The target was a DUF4365 domain-containing protein from the TACK group of archaea, or possibly one domain of it. Its site was a broad surface formed by a leucine-rich helix, a neighboring turn between strands, and the edge of a second helical region.

Target sequence: MDLKTRYVHSWRRRLGTSRELLVENALRLLGFHVERVGLGVGDNSYIRGWSAREDAFDLKVSRLTGTRIYTVYVEVTGCSLTLEQSRRKLWMLARLNRPAVLVQRSKLDKYERVRPDHPVIIAHVWDPLLRIDWTWIEHIRQNIITELRLAGEPTPYLITPLTIWKPLPRLITEIMSPPLTNLADLIPRPRRR

The starting design was a 63-residue minibinder with two helices: MDAFERLEDGNLEALWESQEETYLEAFREEFGDDGAAFFRKGEPERRRNWEAWVEVVREARRQ

Co-folded model of the target and the binder:
């Protein structure tokens, strides 16, 4: 592995670790119980037991309210652009003229493959802004504008509207009301069409 | 006292300072001194975003 490749690889680990730490610390300060369950980005990819436990997501996050425990898995991602830089780049690459957040398709693929026993959110860090937005992965599935393959990236990105993303503190209340998946089929509803 | 009630302004400022320092170094490593300068120049906007975030937290705490 040449020096340039080692340098780029080291940088990506440092930045990815910074995002995970920010999200983890922010969630703990908001009062959540946070367990690091994935290995994340870092030098410790050798720590075998973490990824073999019970899930493949970065964090397992819980809130105790009364006698109920509400749990979600959290997958952390982000970008090194401001909102304005991201908008300009999307116009250049895809002629998209609306605010958007990019999420690797591999995140959705993992969710669908693992079929986890708790709801999943994506936490997205805007690195230059130190801003943490989040949304339910089910809302990502429902709101894909299009896909975009960036040069040099192994998987395409899902482009989603900024409007489905929320500031992190909104999770305090929303963790108690995750989107329904199969449960909606059990509740009678008026027919549409 | 639960952790949510420990969201004092001092704790939030310490988190802010720690994350600012961490990200500054990451930007310097990725983009050099020009990247670090870009990150530093953005501090007023990041401070405004942080203060807006703190208000969301305070509103959630009142509920």
């Amino acid at each position: 592995m040449d020096l340039k490749t080692r340098y780029v690889h080291s940088w990506r680990r440092r930045l990815g670790t910074s995002r995970e730490l920010l999200v983890e610390n922010a969630l703990r300060l908001l009062g959540f119980h946070v367990e690091r369950v994935g290995l994340g980005v870092g030098d410790n990819s050798y720590i075998r037991g973490w990824s073999a436990r019970e899930d493949a997501f970065d964090l397992k996050v819980s809130r105790l309210t009364g006698t109920r425990i509400y749990t979600v898995y959290v997958e952390v991602t982000g970008c090194s652009l401001t909102l304005e830089q991201s908008r300009r780049k999307l116009w250049m690459l895809a002629r998209l003229n609306r605010p958007a957040v990019l999420v690797q398709r591999s995140k959705l693929d993992k969710y669908e493959r693992v079929r986890p026993d708790h709801p999943v959110i994506i936490a997205h860090v805007w690195d230059p802004l130190l801003r943490i937005d989040w949304t339910w992965i089910e809302h990502i599935r429902q709101n894909i504008i299009t896909e975009l393959r960036l040069a040099g990236e192994p998987t395409p990105y899902l482009i989603t509207p900024l409007t489905i993303w929320k500031p992190l503190p909104r999770l305090i209340t929303e963790i108690m009301s995750p989107p329904l998946t199969n449960l909606a089929d059990l509740i009678p509803r008026p027919r549409r069409r | 006292m639960d952790a949510f009630e420990r969201l004092e302004d001092g704790n939030l400022e310490a988190l802010w300072e720690s994350q600012e320092e961490t990200y500054l170094e990451a930007f310097r490593e990725e983009f050099g001194d020009d990247g670090a300068a870009f990150f530093r120049k953005g501090e007023p906007e990041r401070r405004r975003n942080w203060e807006a975030w703190v208000e969301v937290v305070r509103e959630a705490r009142r509920q």

Every structure and every effect on binding described here was predicted by computation, and none was measured. Each design was built on, and compared with, the best one up to that point, called the reference. Substitutions always refer to the binder.

The first design made the substitution G42N in the second helix, where the glycine had no consistent contact with the target. Predicted affinity increased greatly, and this design became the reference. The asparagine rested against the target's Pro128, and the binder's Glu30, Phe31 and Val56 gained contacts farther away. Filling the space beside the proline may have seated the whole binder better, and replacing glycine also tends to steady a helix.

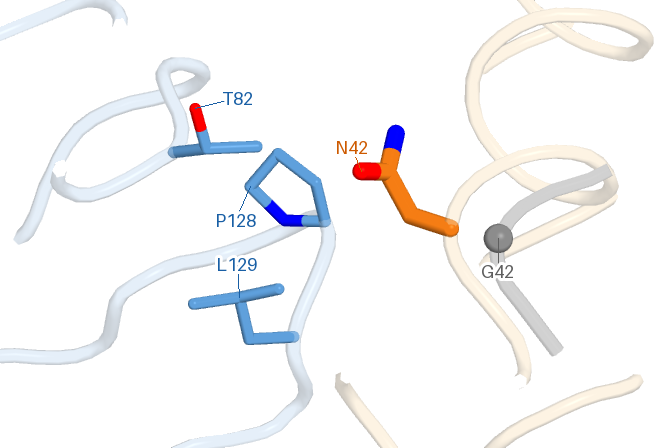
G42N near the target's Thr82, Pro128 and Leu129, with the old residue in gray, the new one in orange and target residues in blue. Each close-up shows one of several predicted models, with close polar atoms joined by dashes; the text goes by what most predictions agree on, which may be fewer bonds.

One turn along, R46A removed an arginine that hydrogen-bonded to the backbone of the target's Pro128 and lay across Leu129 and Leu130. The complex was predicted to be strongly destabilized. Alanine kept only the Leu129 contact, while the binder's Glu20 lost its hold on Leu130. In this setting, the arginine probably helped anchor the binder to the turn.

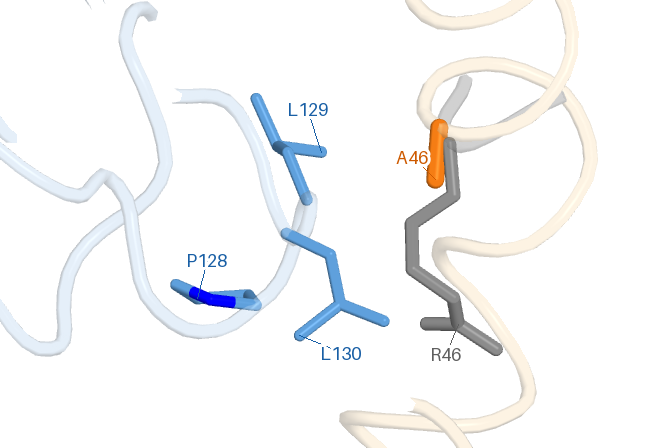
R46A beside the target's Pro128, Leu129 and Leu130.

The next design combined Y23H, E29D and F39A. Tyr23 had nestled among the target's Ser18, Leu22, Asp127 and Leu130, hydrogen-bonding to Asp127 and the Arg19 backbone. Glu29 had touched target Trp11 and formed a salt bridge with Arg14, and Phe39 had covered target Pro128 and Leu130. The design was predicted to bind much worse. Histidine retained most of the tyrosine's neighbors, but the shorter aspartate only grazed Arg14 and alanine lost both contacts. Lost nonpolar coverage was a plausible cause, though no single substitution could be blamed.

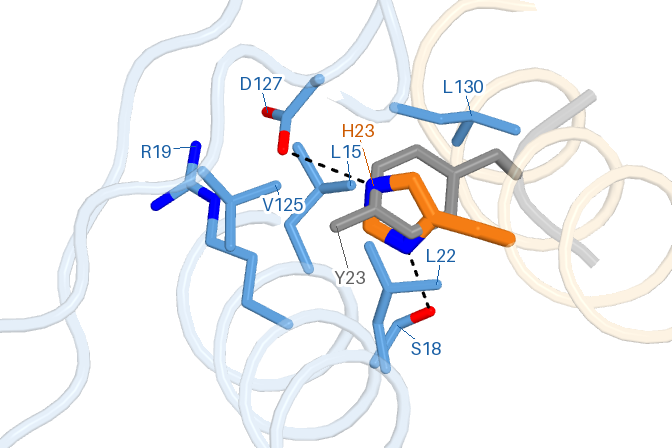
Y23H among the target's Ser18, Arg19, Leu22, Asp127 and Leu130.

L12W, E20D and R28V came together in the first helix. Leu12 had leaned on the target's Leu29, Glu20 on its Leu130, and Arg28 had just brushed its Trp11. The modelled interface deteriorated. Tryptophan found no partner beyond Leu29, aspartate scarcely reached Leu130, and valine made no lasting contact. Shortening two side chains may have thinned the interface in a way that extra bulk elsewhere could not repay.

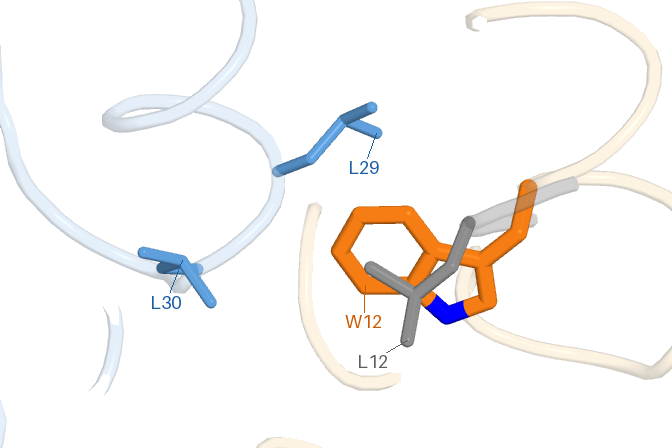
L12W next to the target's Leu29 and Leu30.

F4N, Y23Q and F38L replaced three aromatic residues: Phe4 against the target's Ile172, Tyr23 between its helix and turn, and Phe38 against its Gln85 and Pro128. Predicted affinity fell sharply. Asn4 had no stable partner and Leu38 slipped off Pro128. Gln23 hydrogen-bonded to target Ser18 and the Asp127 backbone but lost Leu22, suggesting that polar bonds were poor compensation for the missing rings.

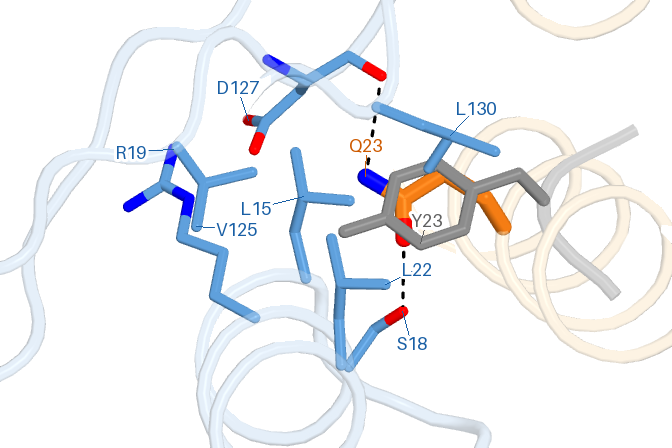
Y23Q with the target's Ser18, Arg19, Leu22, Asp127 and Leu130.

A3V enlarged a residue in the binder's N-terminal loop that had only skimmed the target's Gly31. Predicted affinity was essentially unchanged, and the reference stayed. Valine did settle against Gly31, but a small contact at the rim apparently counted for little.

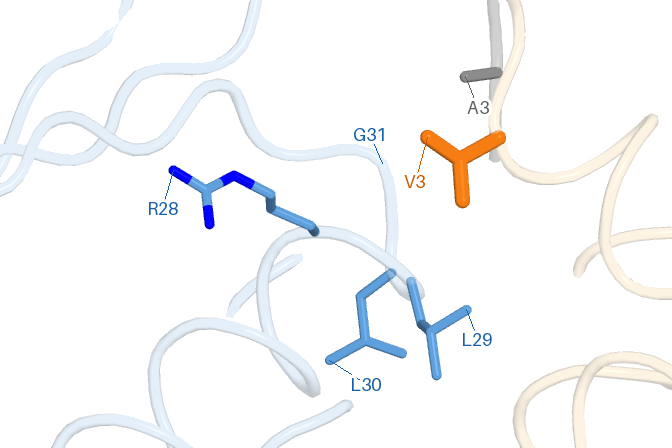
A3V near the target's Arg28, Leu29, Leu30 and Gly31.

Another design carried N11L, E20W and F38V. Asn11 had been at the fringe of the target's Leu29, Glu20 against its Leu130, and Phe38 against its Gln85 and Pro128. The result was far inferior by the score. The binder could not be placed with confidence, so there were no reliable contacts to explain why.

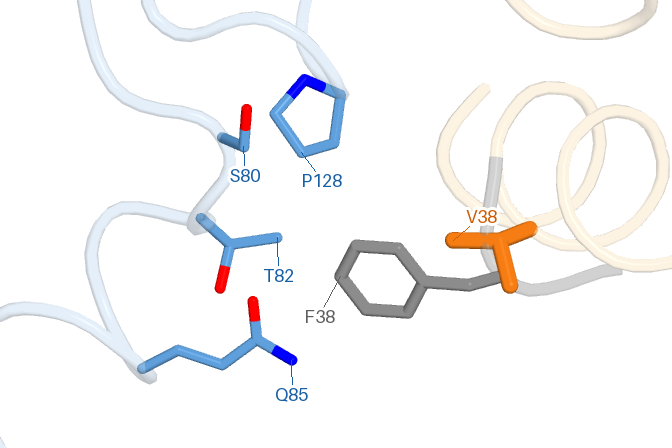
F38V with the target's Ser80, Thr82, Gln85 and Pro128.

E25D, E30F and F31W altered the end of the first helix. Glu25 had no regular partner, Glu30 had met the target's Trp11 and Leu15, and Phe31 its Leu15 and Ser80. This set was predicted to destabilize the complex severely. Asp25 only brushed target Arg14. Phe30 engaged target Tyr7, Val8 and Trp11, and Trp31 also turned to Trp11, so both left Leu15. The binder's Tyr23 lost its bond to Asp127 too, hinting that the larger rings had drawn the helix out of position.

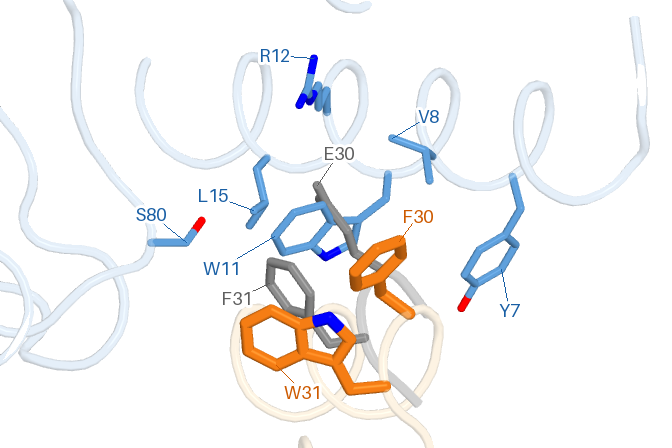
E30F and F31W around the target's Tyr7, Val8, Trp11, Leu15 and Ser80.

With E20M, T22K and Q63T, the residues replaced were Glu20, on the target's Leu130, and Thr22 and Gln63, in glancing contact with its Ser18 and Thr173 respectively. Predicted affinity decreased steeply. Methionine still reached Leu130, while the other two made no persistent contacts. The binder's Glu30 and Phe31 lost target Leu15 and Ser80 respectively, but these modest changes did not readily explain so large a drop.

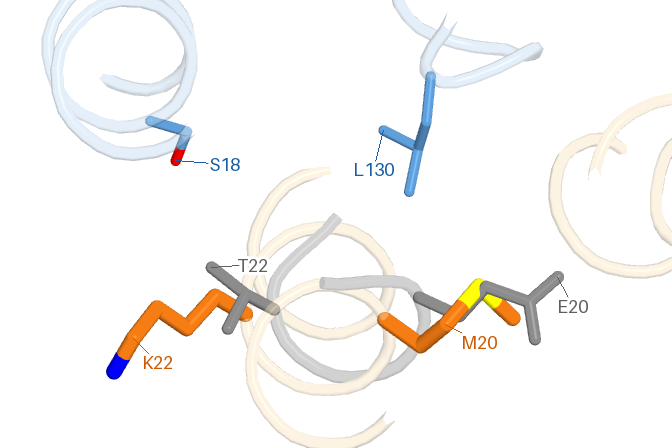
E20M and T22K beside the target's Ser18 and Leu130.

L7M, W16G and Y23T followed. Leu7 had rested on the target's Leu29 and Leu30, Trp16 on its Leu130, and Tyr23 had spanned its helix and turn. The design was predicted to bind worse. Methionine preserved both leucine contacts, but glycine hardly reached Leu130, and threonine kept Leu130 alone. Removing two large rings probably left a hollow, and a glycine may also have loosened the helix.

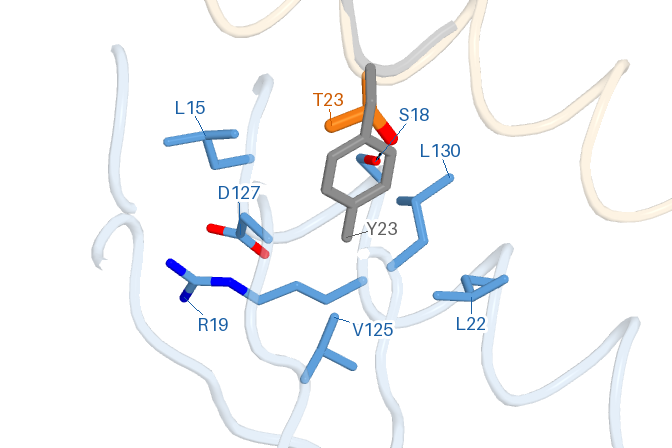
Y23T facing the target's Ser18, Arg19, Leu22, Asp127 and Leu130.

The substitutions L7F, F31M and N49D affected Leu7 on the target's Leu29 and Leu30, Phe31 on its Leu15 and Ser80, and Asn49, which hydrogen-bonded to its Arg131. The modelled interface deteriorated badly. Phe7 held only Leu29, and Met31 lost both partners. Asp49 stayed at the edge of Arg131 without forming a salt bridge, a reminder that opposite charges also need suitable geometry. Any of these losses could have contributed.

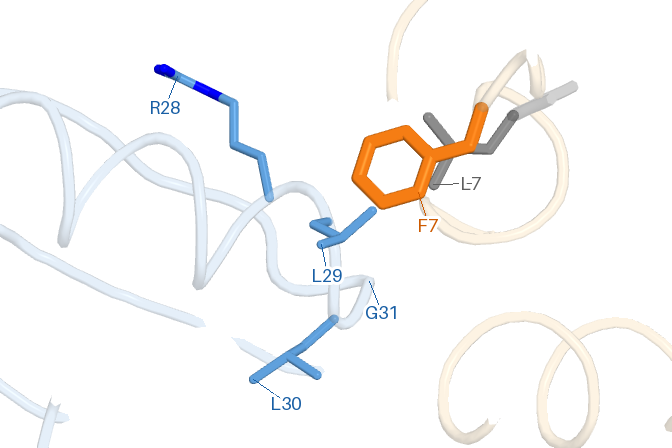
L7F near the target's Leu29 and Leu30, with the old binder overlaid on the new pose.

L7F appeared again, now with N11F and E29Y. Leu7 had the same pair of leucine partners, Asn11 was just within reach of the target's Leu29, and Glu29 touched its Trp11 and paired with its Arg14. This design was inferior by the score. Phe11 took up Leu29, but Phe7 lost steady contact, and Tyr29 lay against Arg14 with no charge to offer. The lost salt bridge and disturbed N-terminal packing may both have mattered.

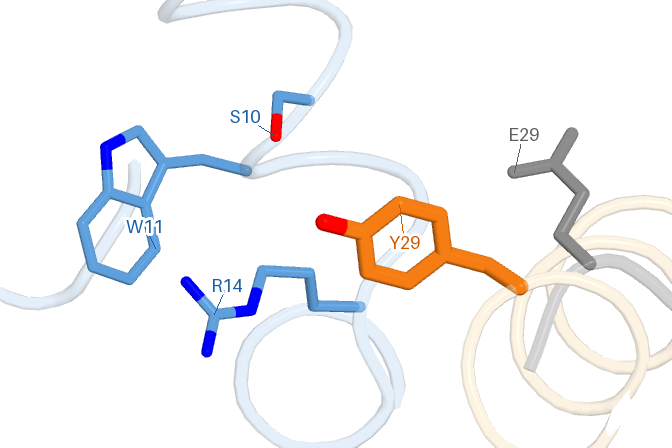
E29Y by the target's Ser10, Trp11 and Arg14.

D2T, E29A and R46P replaced three charged residues. Asp2 and Glu29 had formed salt bridges with the target's Arg63 and Arg14, and Arg46 had gripped its turn from Pro128 to Leu130. The design was predicted to bind far worse, and no trustworthy pose emerged. Proline within a helix breaks backbone hydrogen bonding and was a natural suspect, but its effect could not be separated from the removal of two charge pairs.

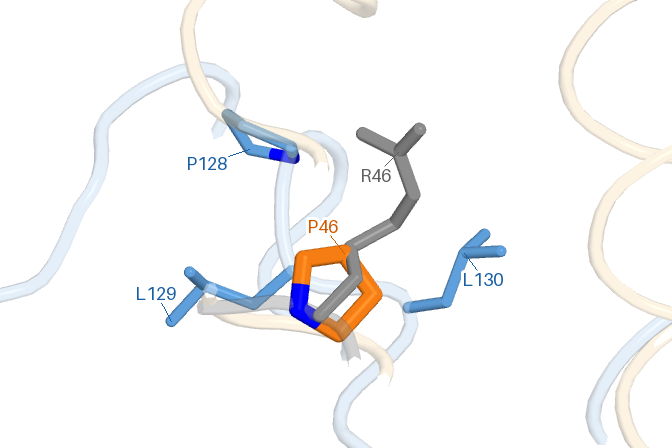
R46P with the target's Pro128, Leu129 and Leu130.

Next came Q19H, Y23F and A60L. Gln19 had touched the target's Leu22, Tyr23 had made its cluster of packing contacts and hydrogen bonds, and Ala60 had no settled partner. Predicted affinity increased, and all three were carried into a new reference. His19 contacted target Leu21 and Leu22 and hydrogen-bonded to Asn25, while Leu60 reached target Pro169. Phe23 gave up the hydrogen bonds but kept the packing, adding target Arg19 and Val125 to it. The credit could not be divided, but the hydroxyl was dispensable here. Alongside the designs with histidine, glutamine and threonine, this suggested that position 23 wanted a large nonpolar ring.

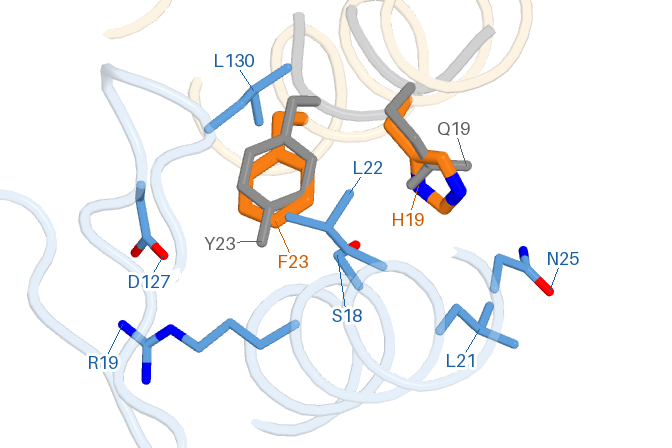
Y23F and Q19H among the target's Ser18, Arg19, Leu21, Leu22, Asn25, Asp127 and Leu130.

On that background, L15V shortened a binder leucine that lay against the target's Asn25, Ala26 and Leu29. It was predicted to destabilize the complex. Valine held none of these contacts, and the binder's Asp2 and Phe4 lost partners as well. Leucine's reach probably mattered, since valine was similarly nonpolar but shorter and less suited to a helix.

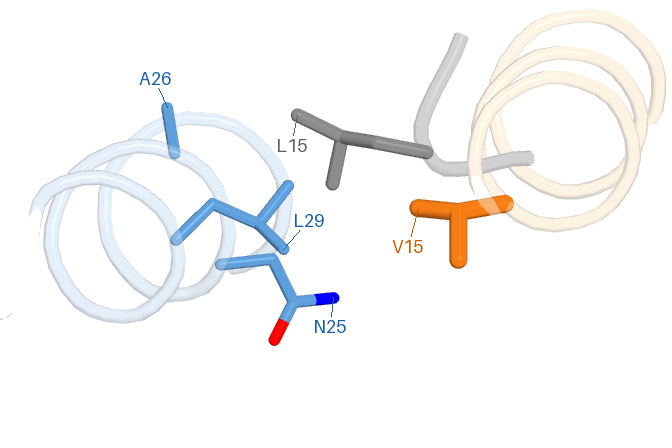
L15V opposite the target's Asn25, Ala26 and Leu29.

N11V, F27H and E45H were then combined. Asn11 had grazed the target's Leu29, Phe27 had fitted among its Ser80, Asp127 and Pro128, and Glu45 had lain along its Leu129. Predicted affinity decreased. His27 gained target Leu15 and a hydrogen bond to Asp127 but left Pro128. Val11 had no steady contact and His45 only skimmed Leu129. Thinner coverage of the turn may have outweighed the new polar bond.

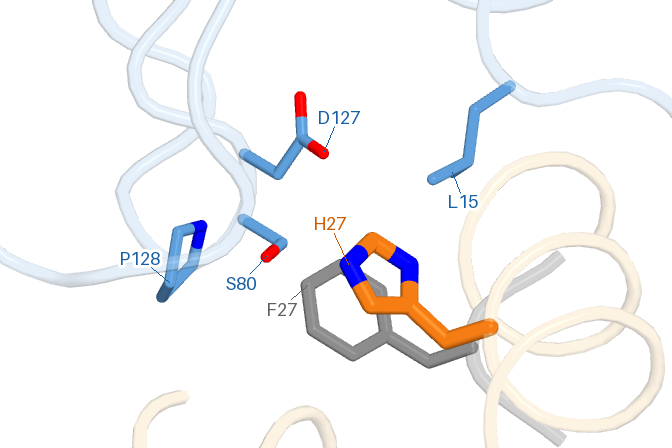
F27H with the target's Leu15, Ser80, Asp127 and Pro128.

A further design joined T22S, R46A and W53L. Thr22 had lightly touched the target's Ser18, Arg46 still bonded to the Pro128 backbone and covered Leu129 and Leu130, and Trp53 sat on target Leu30 and Pro169. The design was predicted to bind better and became the reference. Ser22 hydrogen-bonded to Ser18, and Leu53 kept Leu30 while trading Pro169 for target Ala26. Ala46 now touched both Leu129 and Leu130, and the binder's Asn49 gained a hydrogen bond to the Leu129 backbone. R46A had been very costly alone on an earlier reference, so its effect seemed to depend on context. Perhaps the smaller residue at 53 let the helix settle closer, though alanine may simply have been tolerated.

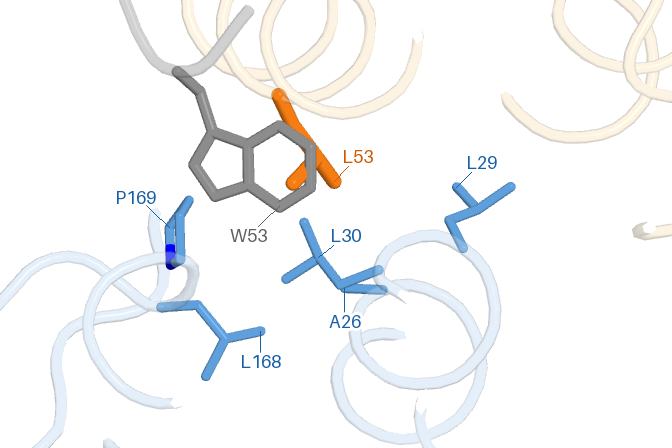
W53L among the target's Ala26, Leu29, Leu30, Leu168 and Pro169.

L15F, F27N and N42E changed three interface residues. The binder's Leu15 had met target Asn25 and Leu29, Phe27 had bridged target Leu15, Ser80, Asp127 and Pro128, and Asn42 had rested on Pro128. The modelled interface became much worse. Glu42 kept Pro128 and added target Thr82, but Phe15 lost Leu29 and Asn27 retained only a faint touch of Ser80. Vacating the space filled by the Phe27 ring was a likely contributor.

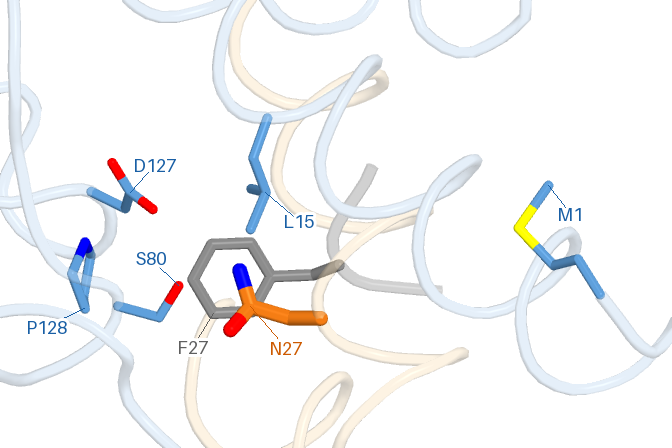
F27N near the target's Leu15, Ser80, Asp127 and Pro128.

The best design overall was therefore the reference carrying Q19H, T22S, Y23F, G42N, R46A, W53L and A60L. It had a confidently modelled interface and was predicted to bind far better than the starting design.

Final sequence: MDAFERLEDGNLEALWESHEESFLEAFREEFGDDGAAFFRKNEPEARRNWEALVEVVRELRRQ

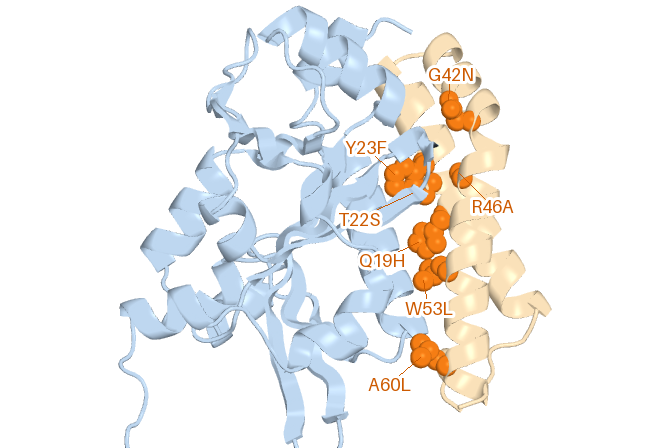
The whole final complex, with the target in pale blue, the binder in pale orange, and side chains that differ from the start as orange spheres.

For this target, the predictions favored close nonpolar coverage of the leucine-rich helix and the turn from Asp127 to Leu130. On the binder, that meant phenylalanines at 23 and 27 to bridge the two, at 31 for target Leu15, and at 38 and 39 around target Pro128, with Trp16 on target Leu130. Leucines at 7, 15 and 53 suited the target's Leu29 and Leu30 patch, and Leu60 extended the final interface to its Ile172. The preferred polar contacts were binder His19 with Asn25, Ser22 with Ser18, Glu29 with Arg14, and Asn49 with the Leu129 backbone.

Single substitutions gave the firmest evidence, favoring asparagine over glycine at 42 and leucine over valine at 15. Preferences drawn from grouped substitutions were less certain. The predictions argued against swapping the central rings for small or polar side chains, enlarging positions 30 and 31 together, putting proline in the second helix, or removing Arg46 without accompanying changes.